# Designing a minibinder for an Adlercreutzia DUF3800 protein

The target was a DUF3800 domain-containing protein from Adlercreutzia.

Target sequence: MRLLSCFTDEAGAQDMAAGYYLTALVFHDQSKELAQYIGPYLDRLSLEGLADIPFHGVDLIHGHGDYEGISPEKRKRHLIAFSMFVRTLPITYRVFSYERAYTEDRDRLEARLRKDIIDFVFDRLDDFRLYDRVAIYYDGGQEAVTASLHGAFDYALARSAAVYKPLSHQEKRLAQAADYLCTVGLAERRYERGDVSASYRRFFGTRRNFRQNFLKQVRRKLA

Starting binder sequence: NDIIDTLFFLLMLKKYLKYLFRKYRKNGGRSSAYFKEFQQVLKDLKETTRELREEIREARERQ

Predicted starting complex, target first:
């Protein structure tokens, strides 16, 4: 039995001033072991004197949540370590991004996203049908995304899709990878528009630095 | 909203019909399984279109 995992995350909901919304999907073939990639990442954290903080891009950039009280220099080391980890992972991903004026109807945005998810799944149906089941992982608050994925995969795979919360250590790492890729996608939009705060420039650098050190490093993983 | 959900289901049926037709042609018209499934999905599309028309009519009557 071949099992495919799909991890979802969204970005831009809290930053309505920027007018962006993004959804990232991260795909992992469960037959591909993750331990060989997680071990070296944890070793690097230990060598750098860094705690194993669950990655969350917004909190990392702004020094909130689990990153509260951690210096920008240490938070940048966390970012670099996690970026190198994601670069090694046996995953593919897709980002859907939308520019949204503050007054645009949320229902229209969700409809556009739902259509794009259906198109994505059915345009790649031969690839998805190599799997017997799809496990969809979410952490709450992405109900429209989760429902769209569940409907599309259930129909495409004869009711062989199910929705889960990420509970295992490995599942949480892949959920964090989805958060990271969503963060990189949002940064890409901001750099394209010249809409880069001091906080973003501190962590990602110039547009050229961002493209070379972050964006290009995951390009081959695009689905 | 039932109307919106039905519209997205129609989109999926149309995409799947295109996929099944491509698979049927790729097999030189030899795979009766793809053709039988294509016929069933076409039937589902017709039924769903009728359901959509009824849902729209019912929504207008509630106005």
């Amino acid at each position: 039995m071949r099992l495919l995992s799909c991890f979802t995350d969204e970005a831009g909901a809290q930053d309505m001033a920027a007018g962006y919304y993004l959804t990232a999907l991260v795909f992992h073939d469960q037959s591909k072991e993750l331990a060989q990639y997680i071990g070296p990442y944890l070793d690097r954290l230990s060598l750098e004197g860094l705690a194993d903080i669950p990655f969350h891009g917004v909190d990392l950039i702004h020094g909130h949540g689990d990153y509260e009280g951690i210096s920008p220099e240490k938070r940048k080391r966390h970012l670099i370590a996690f970026s190198m980890f994601v670069r090694t992972l046996p995953i593919t991903y897709r980002v859907f991004s939308y520019e949204r004026a503050y007054t645009e109807d949320r229902d229209r945005l969700e409809a556009r996203l739902r259509k794009d998810i259906i198109d994505f799944v059915f345009d790649r149906l031969d690839d998805f049908r190599l799997y017997d089941r799809v496990a969809i992982y979410y952490d709450g608050g992405q109900e429209a995304v989760t429902a769209s994925l569940h409907g599309a995969f259930d129909y495409a795979l004869a009711r062989s899709a199910a929705v889960y919360k990420p509970l295992s250590h490995q599942e949480k790492r892949l959920a964090q990878a989805a958060d990271y890729l969503c963060t990189v996608g949002l940064a890409e939009r901001r750099y394209e528009r010249g809409d880069v705060s001091a906080s973003y420039r501190r962590f990602f650098g110039t547009r050229r630095n961002f493209r070379q050190n972050f964006l290009k490093q995951v390009r081959r993983k695009l689905a | 909203n039932d109307i919106i959900d039905t519209l997205f289901f129609l989109l999926m049926l149309k995409k799947y019909l295109k996929y099944l037709f491509r698979k049927y042609r790729k097999n030189g018209g030899r795979s009766s399984a793809y053709f039988k499934e294509f016929q069933q999905v076409l039937k589902d599309l017709k039924e769903t279109t009728r359901e959509l028309r009824e849902e729209i009519r019912e929504a207008r009557e509630r106005q």

All structures and effects on binding described here came from computation, and none was measured.

## The middle of helix 1

The first mutant, L13F+K15Y, changed the binder's first helix and ranked far worse than the starting design, which remained the parent, or best design so far. In the parent, Leu13 rested against the target's Tyr155, while Lys15 lay across target Phe122 and formed salt bridges with Asp119 and Asp123. The mutant could not be placed reliably on the target. Tyrosine cannot supply the positive charge those aspartates pair with, a plausible cause, but the bulkier Phe13 may also have contributed.

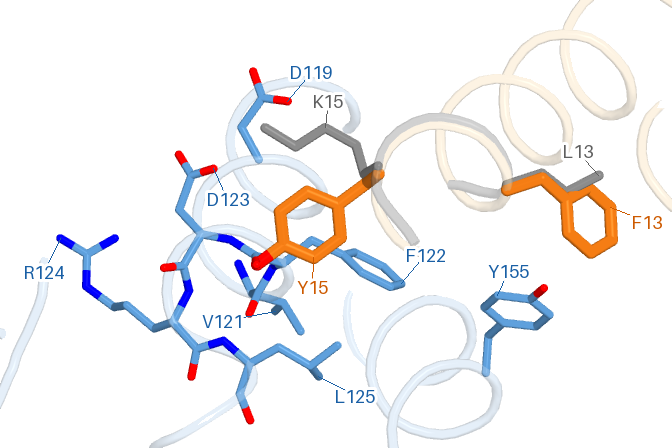
L13F+K15Y laid onto the parent's pose, with old side chains in gray, new ones in orange, and target residues including Asp119, Phe122, Asp123 and Tyr155 in blue. The close-ups each come from a single predicted structure, whose polar contacts are dashed; a bond that most other predictions lack is treated as absent in the text.

## The N-terminal turns of helix 1

F8K+F9L was predicted to be strongly deleterious and was dropped. The binder's Phe8 had nestled among the target's Ala111, Arg114, Lys115 and Ile118, and Phe9 had touched target Tyr155. No dependable binding mode emerged for the mutant. A lysine beside Arg114 and Lys115 would probably be repelled, although its effect could not be separated from that of Leu9.

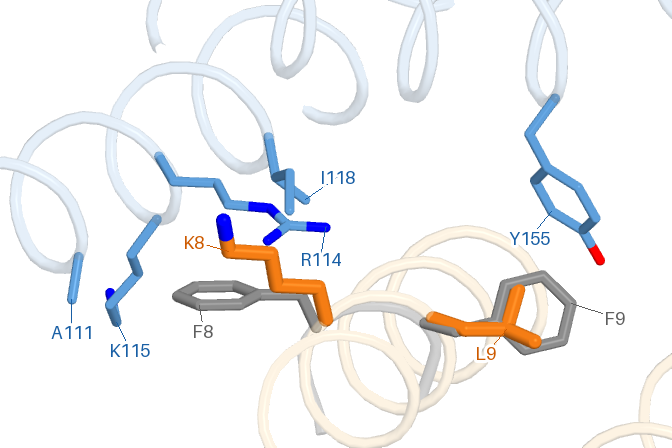
F8K+F9L laid onto the parent's pose, beside target Ala111, Arg114, Lys115, Ile118 and Tyr155.

The single replacement F8Q also ranked far worse than the parent. Its placement was again too uncertain to assign contacts, but this time position 8 alone was responsible. Glutamine is uncharged, so repulsion was not needed to spoil the interface. The target's Ala111 and Ile118, with the hydrocarbon stems of Arg114 and Lys115, appeared to form a greasy patch that called for a nonpolar partner.

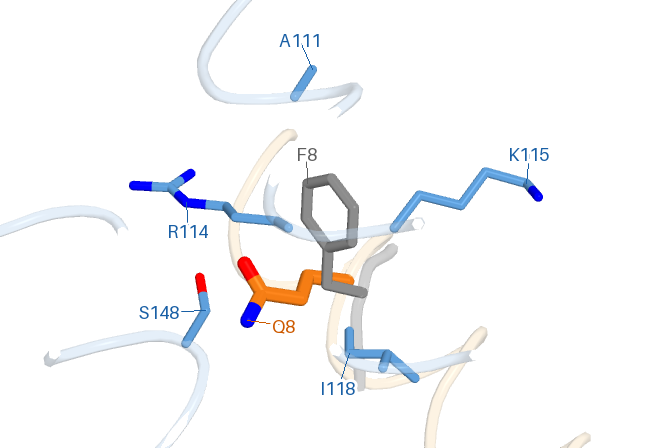
F8Q with target Ala111, Arg114, Lys115, Ile118 and Ser148.

One helical turn along, L11H was predicted to stabilize the complex. The binder's Leu11 had leaned on the target's Lys115 and Ile118. Histidine preserved that packing and added a hydrogen bond to target Asp119. A flat ring with polar nitrogens seemed well suited to this border between nonpolar and acidic surface, and the mutant became the new parent.

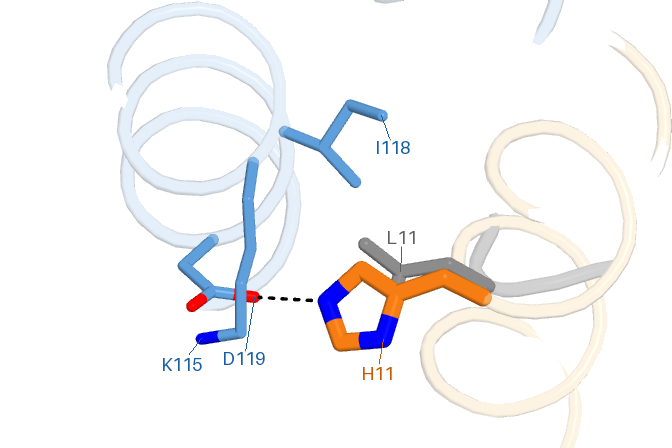
L11H beside the target's Lys115, Ile118 and Asp119.

D5I, near the start of the helix, ranked worse than this parent and was not kept. The binder's Asp5 had formed a salt bridge with target Arg114, whereas isoleucine found no lasting partner. At this edge of the interface, pairing with the arginine's charged tip was apparently worth more than extra hydrophobic surface.

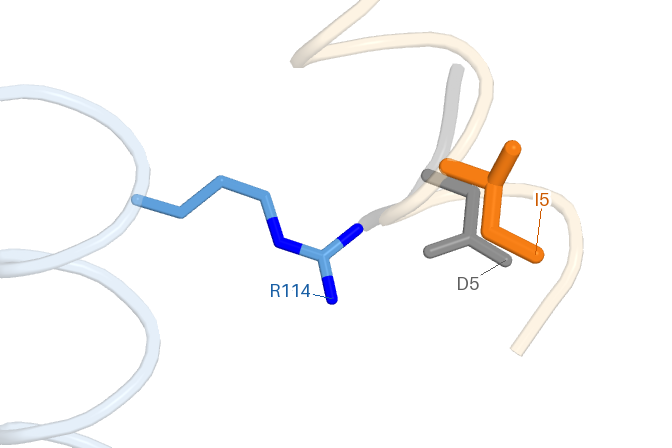
D5I next to target Arg114.

## The surface around target Phe122 and Arg129

Y16M, farther along helix 1, was predicted to be beneficial. The binder's Tyr16 had contacted the target's Phe122, Leu125, Arg129 and Tyr155, with a hydrogen bond to Arg129. Methionine reached the same residues without that bond, and Glu37 on the binder's second helix gained a salt bridge to Arg129. A slimmer aliphatic chain may have fitted this largely hydrophobic surface more comfortably while freeing the arginine for a charged partner. Met16 joined His11 in the parent.

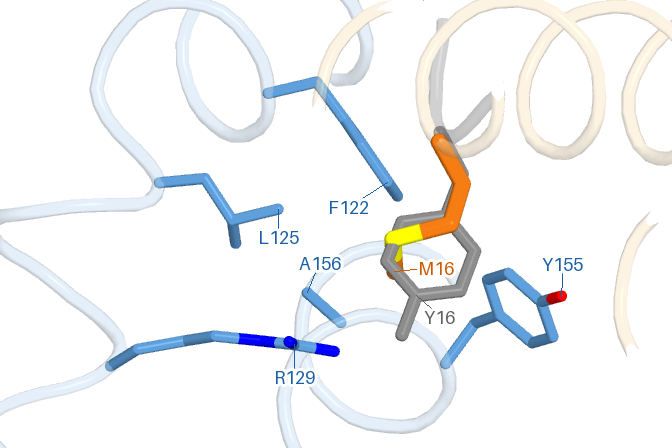
Y16M among target Phe122, Leu125, Arg129, Tyr155 and Ala156.

## The two ends of the interface

F8L was predicted to be neutral, so the parent kept Phe8. Leucine held on to the target's Arg114, Lys115 and Ile118 but no longer reached Ala111. Elsewhere, the binder's Val41 settled against target Tyr155 and its Asp44 formed a hydrogen bond with that tyrosine, while Met16 lost touch with target Arg129. An aromatic ring thus seemed dispensable at position 8 when a sizable hydrophobic side chain took its place.

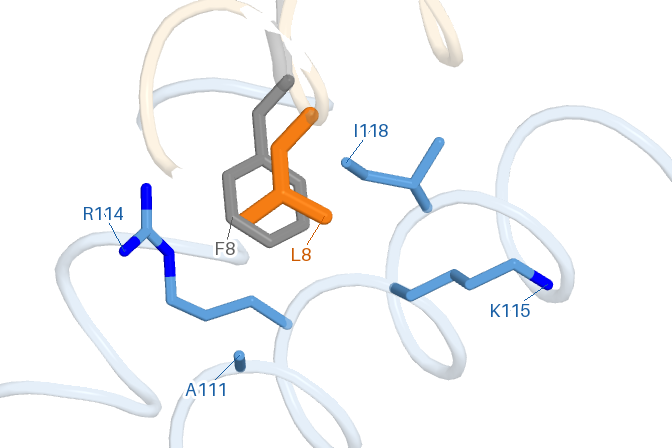
F8L with the target's Ala111, Arg114, Lys115 and Ile118.

Y19F+V41I, with a replacement in each helix, ranked worse and was set aside. Like Tyr19 before it, the binder's Phe19 lay against target Leu125, Asp126 and Arg129, but it lacked the hydroxyl that had bonded to Asp126. Ile41 made fuller contact with target Tyr155, which Val41 had only grazed, and the binder's Met12 lost contact with target Ala152. The missing hydrogen bond was a likely cost, though neither replacement was tested alone.

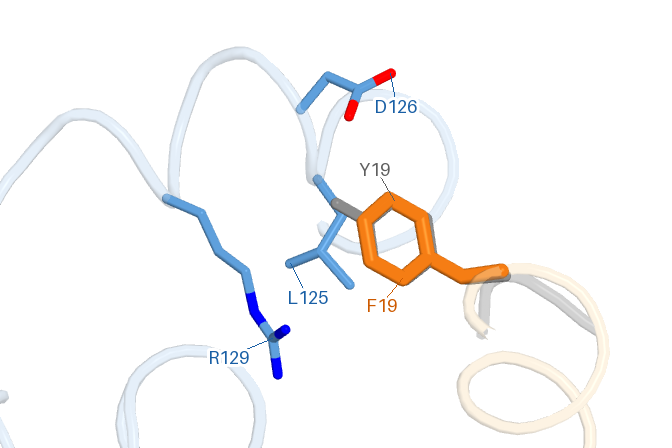
Y19F beside target Leu125, Asp126 and Arg129.

With F8I, the ranking stayed about the same, and the parent was unchanged. Isoleucine retained Phe8's contacts with the target's Ala111 and Arg114 but gave up Lys115 and Ile118. As with leucine, the binder's Val41 and Asp44 engaged target Tyr155. Meanwhile, Met12 parted from target Ala152, and Met16 from target Arg129. The gains on helix 2 may have offset the thinner packing along helix 1.

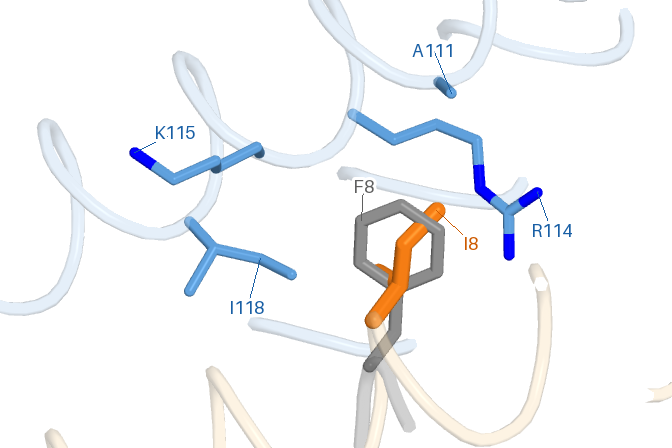
F8I with target Ala111, Arg114, Lys115 and Ile118.

## Target Tyr155 and the binder's second helix

L13V+A33K ranked better than the parent. On helix 1, Val13 touched the target's Tyr155 just as leucine had, and on helix 2 neither alanine nor lysine at position 33 made a persistent target contact. The differences appeared elsewhere: the binder's Met12 reached target Gly151, and its Asp44 gained a hydrogen bond to target Tyr155.

The smaller valine may have let the helices settle closer around that tyrosine, or Lys33 may have helped through longer-range electrostatics. Neither could be credited separately, and both were carried into the new parent.

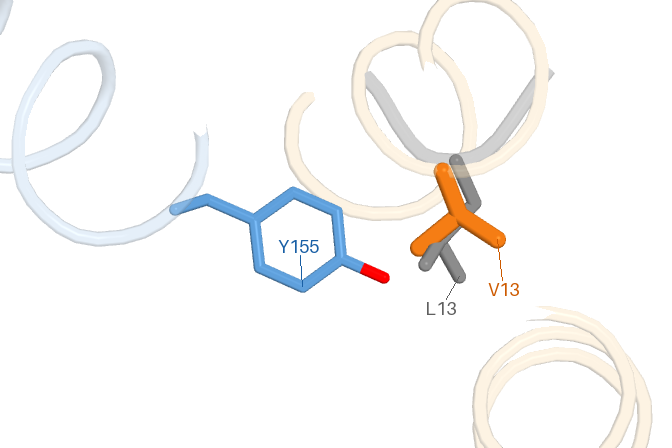
L13V next to the target's Tyr155.

L45Y, on helix 2, was predicted to be neutral and was not adopted. Neither the leucine nor the tyrosine engaged the target in any consistent way, so the larger ring and its hydroxyl apparently had nothing to add to the interface.

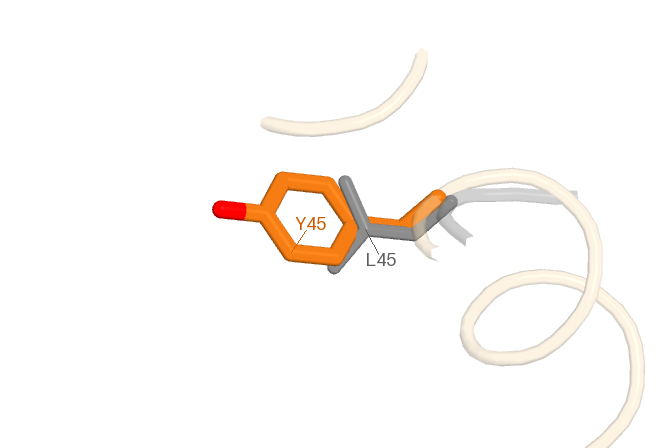
L45Y on the binder, with no target residue close enough to be drawn.

## Target Phe122 and its neighbors

K15R+V41A ranked about level with the parent, which stayed in place. Arginine reproduced the salt bridges from the binder's Lys15 to target Asp119 and Asp123, along with the contact with Phe122. Ala41, like valine, only brushed target Tyr155. The simplest reading was that either long, positively charged side chain could serve at position 15, and that Val41 had contributed little.

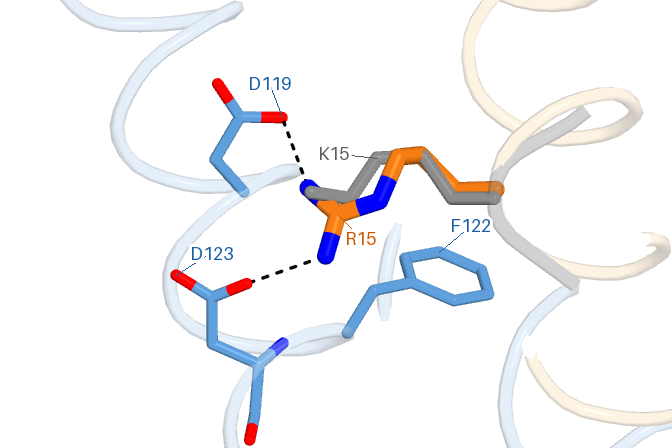
K15R with target Asp119, Phe122 and Asp123.

M16L was predicted to neither stabilize nor destabilize the complex appreciably. In the current parent, the binder's Met16 contacted the target's Phe122, Leu125, Tyr155 and Ala156, while the shorter leucine reached only Phe122 and Tyr155. An aliphatic side chain against those aromatic rings may have been most of what this position needed. The parent retained methionine.

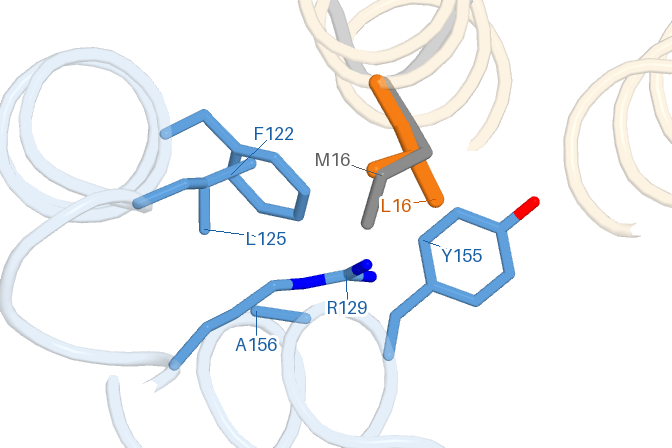
M16L among the target's Phe122, Leu125, Arg129, Tyr155 and Ala156.

## The patch from target Ala111 to Ile118

F8V+K15R was predicted to be deleterious and was discarded. The binder's Arg15 again matched lysine's interactions with target Asp119, Phe122 and Asp123. Val8, however, touched only target Arg114, losing Phe8's contacts with Ala111, Lys115 and Ile118. Because K15R had already appeared in a neutral mutant, valine was the likelier cause.

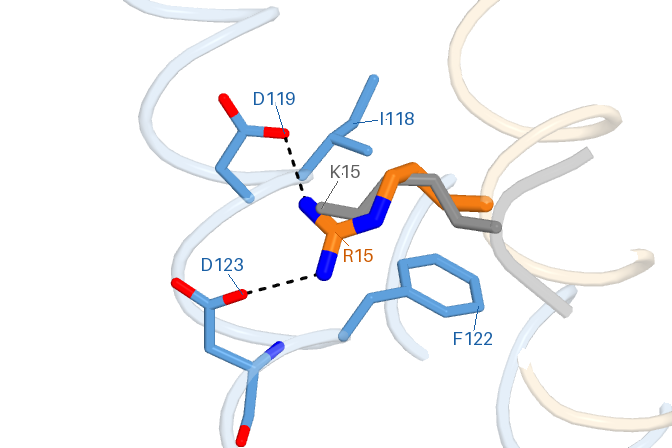
K15R, from F8V+K15R, beside target Ile118, Asp119, Phe122 and Asp123.

F8P was predicted to destabilize the complex severely, leaving the parent as it was. Of Phe8's partners on the target, proline kept only Arg114. The damage also spread along the binder: Asp5 lost its salt bridge to target Arg114, Met12 its contact with target Gly151, and Asp44 its hydrogen bond to target Tyr155. Proline lacks the backbone NH that helical hydrogen bonding requires, so it probably distorted helix 1 as well as covering less of the patch.

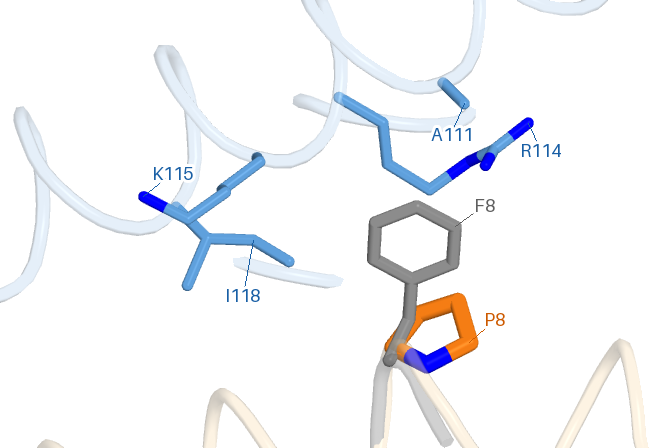
F8P with target Ala111, Arg114, Lys115 and Ile118.

F8V on its own ranked worse than the parent and was not retained. Valine again contacted only the target's Arg114, where phenylalanine had spanned the patch, showing that this replacement could lower the ranking without K15R. Since isoleucine is also branched at its beta carbon and had been neutral in an earlier parent, valine's shortcoming was probably its size.

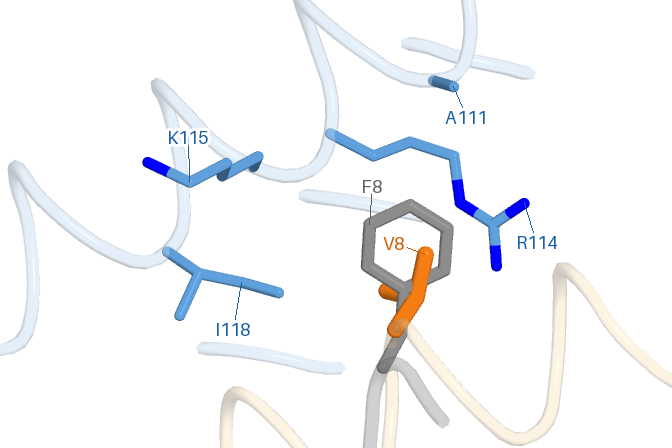
F8V beside the target's Ala111, Arg114, Lys115 and Ile118.

## The interface as a whole

The best design overall was L11H+L13V+Y16M+A33K. It ranked far better than the starting binder, and its interface was predicted with confidence.

Final binder sequence: NDIIDTLFFLHMVKKMLKYLFRKYRKNGGRSSKYFKEFQQVLKDLKETTRELREEIREARERQ

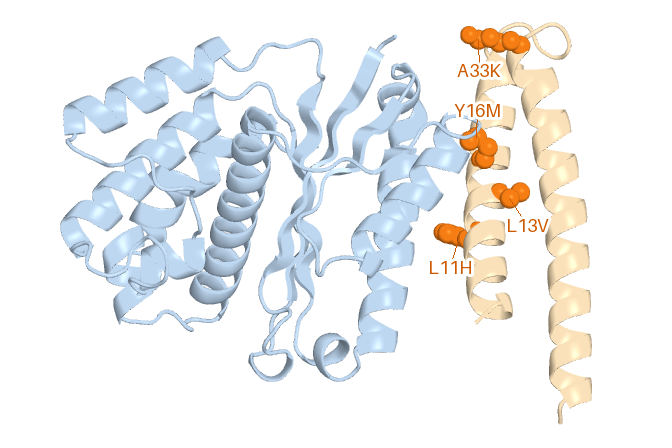
The whole final complex, with the target in pale blue, the binder in pale orange, and side chains that differ from the start as orange spheres.

Against this target, the predictions favored a helix with a hydrophobic stripe, bordered by polar groups matched to the target's charges. Binder position 8 needed a sizable nonpolar side chain for the patch around target Ala111 and Ile118, with phenylalanine, leucine and isoleucine ranking alike. Met12, never replaced, spanned the center from target Ile118 to Tyr155. At position 16, methionine was preferred to tyrosine, and leucine did about as well as methionine. The binder's Phe9 and Val13 met target Tyr155, though valine's apparent benefit was seen only together with Lys33.

Along the border, the favored binder had aspartate at position 5 for target Arg114, histidine at 11 for target Asp119, and lysine or arginine at 15 for target Asp119 and Asp123. Tyr19 was probably worth keeping for its hydrogen bond to target Asp126. The binder's Lys23, Glu37 and Asp44 paired with the target's Asp126, Arg129 and Tyr155, respectively, but their importance went untested.

The predictions argued against a polar or small residue at binder position 8, against proline there, and against trading a salt bridge at the rim for a hydrophobic side chain with nothing to rest on.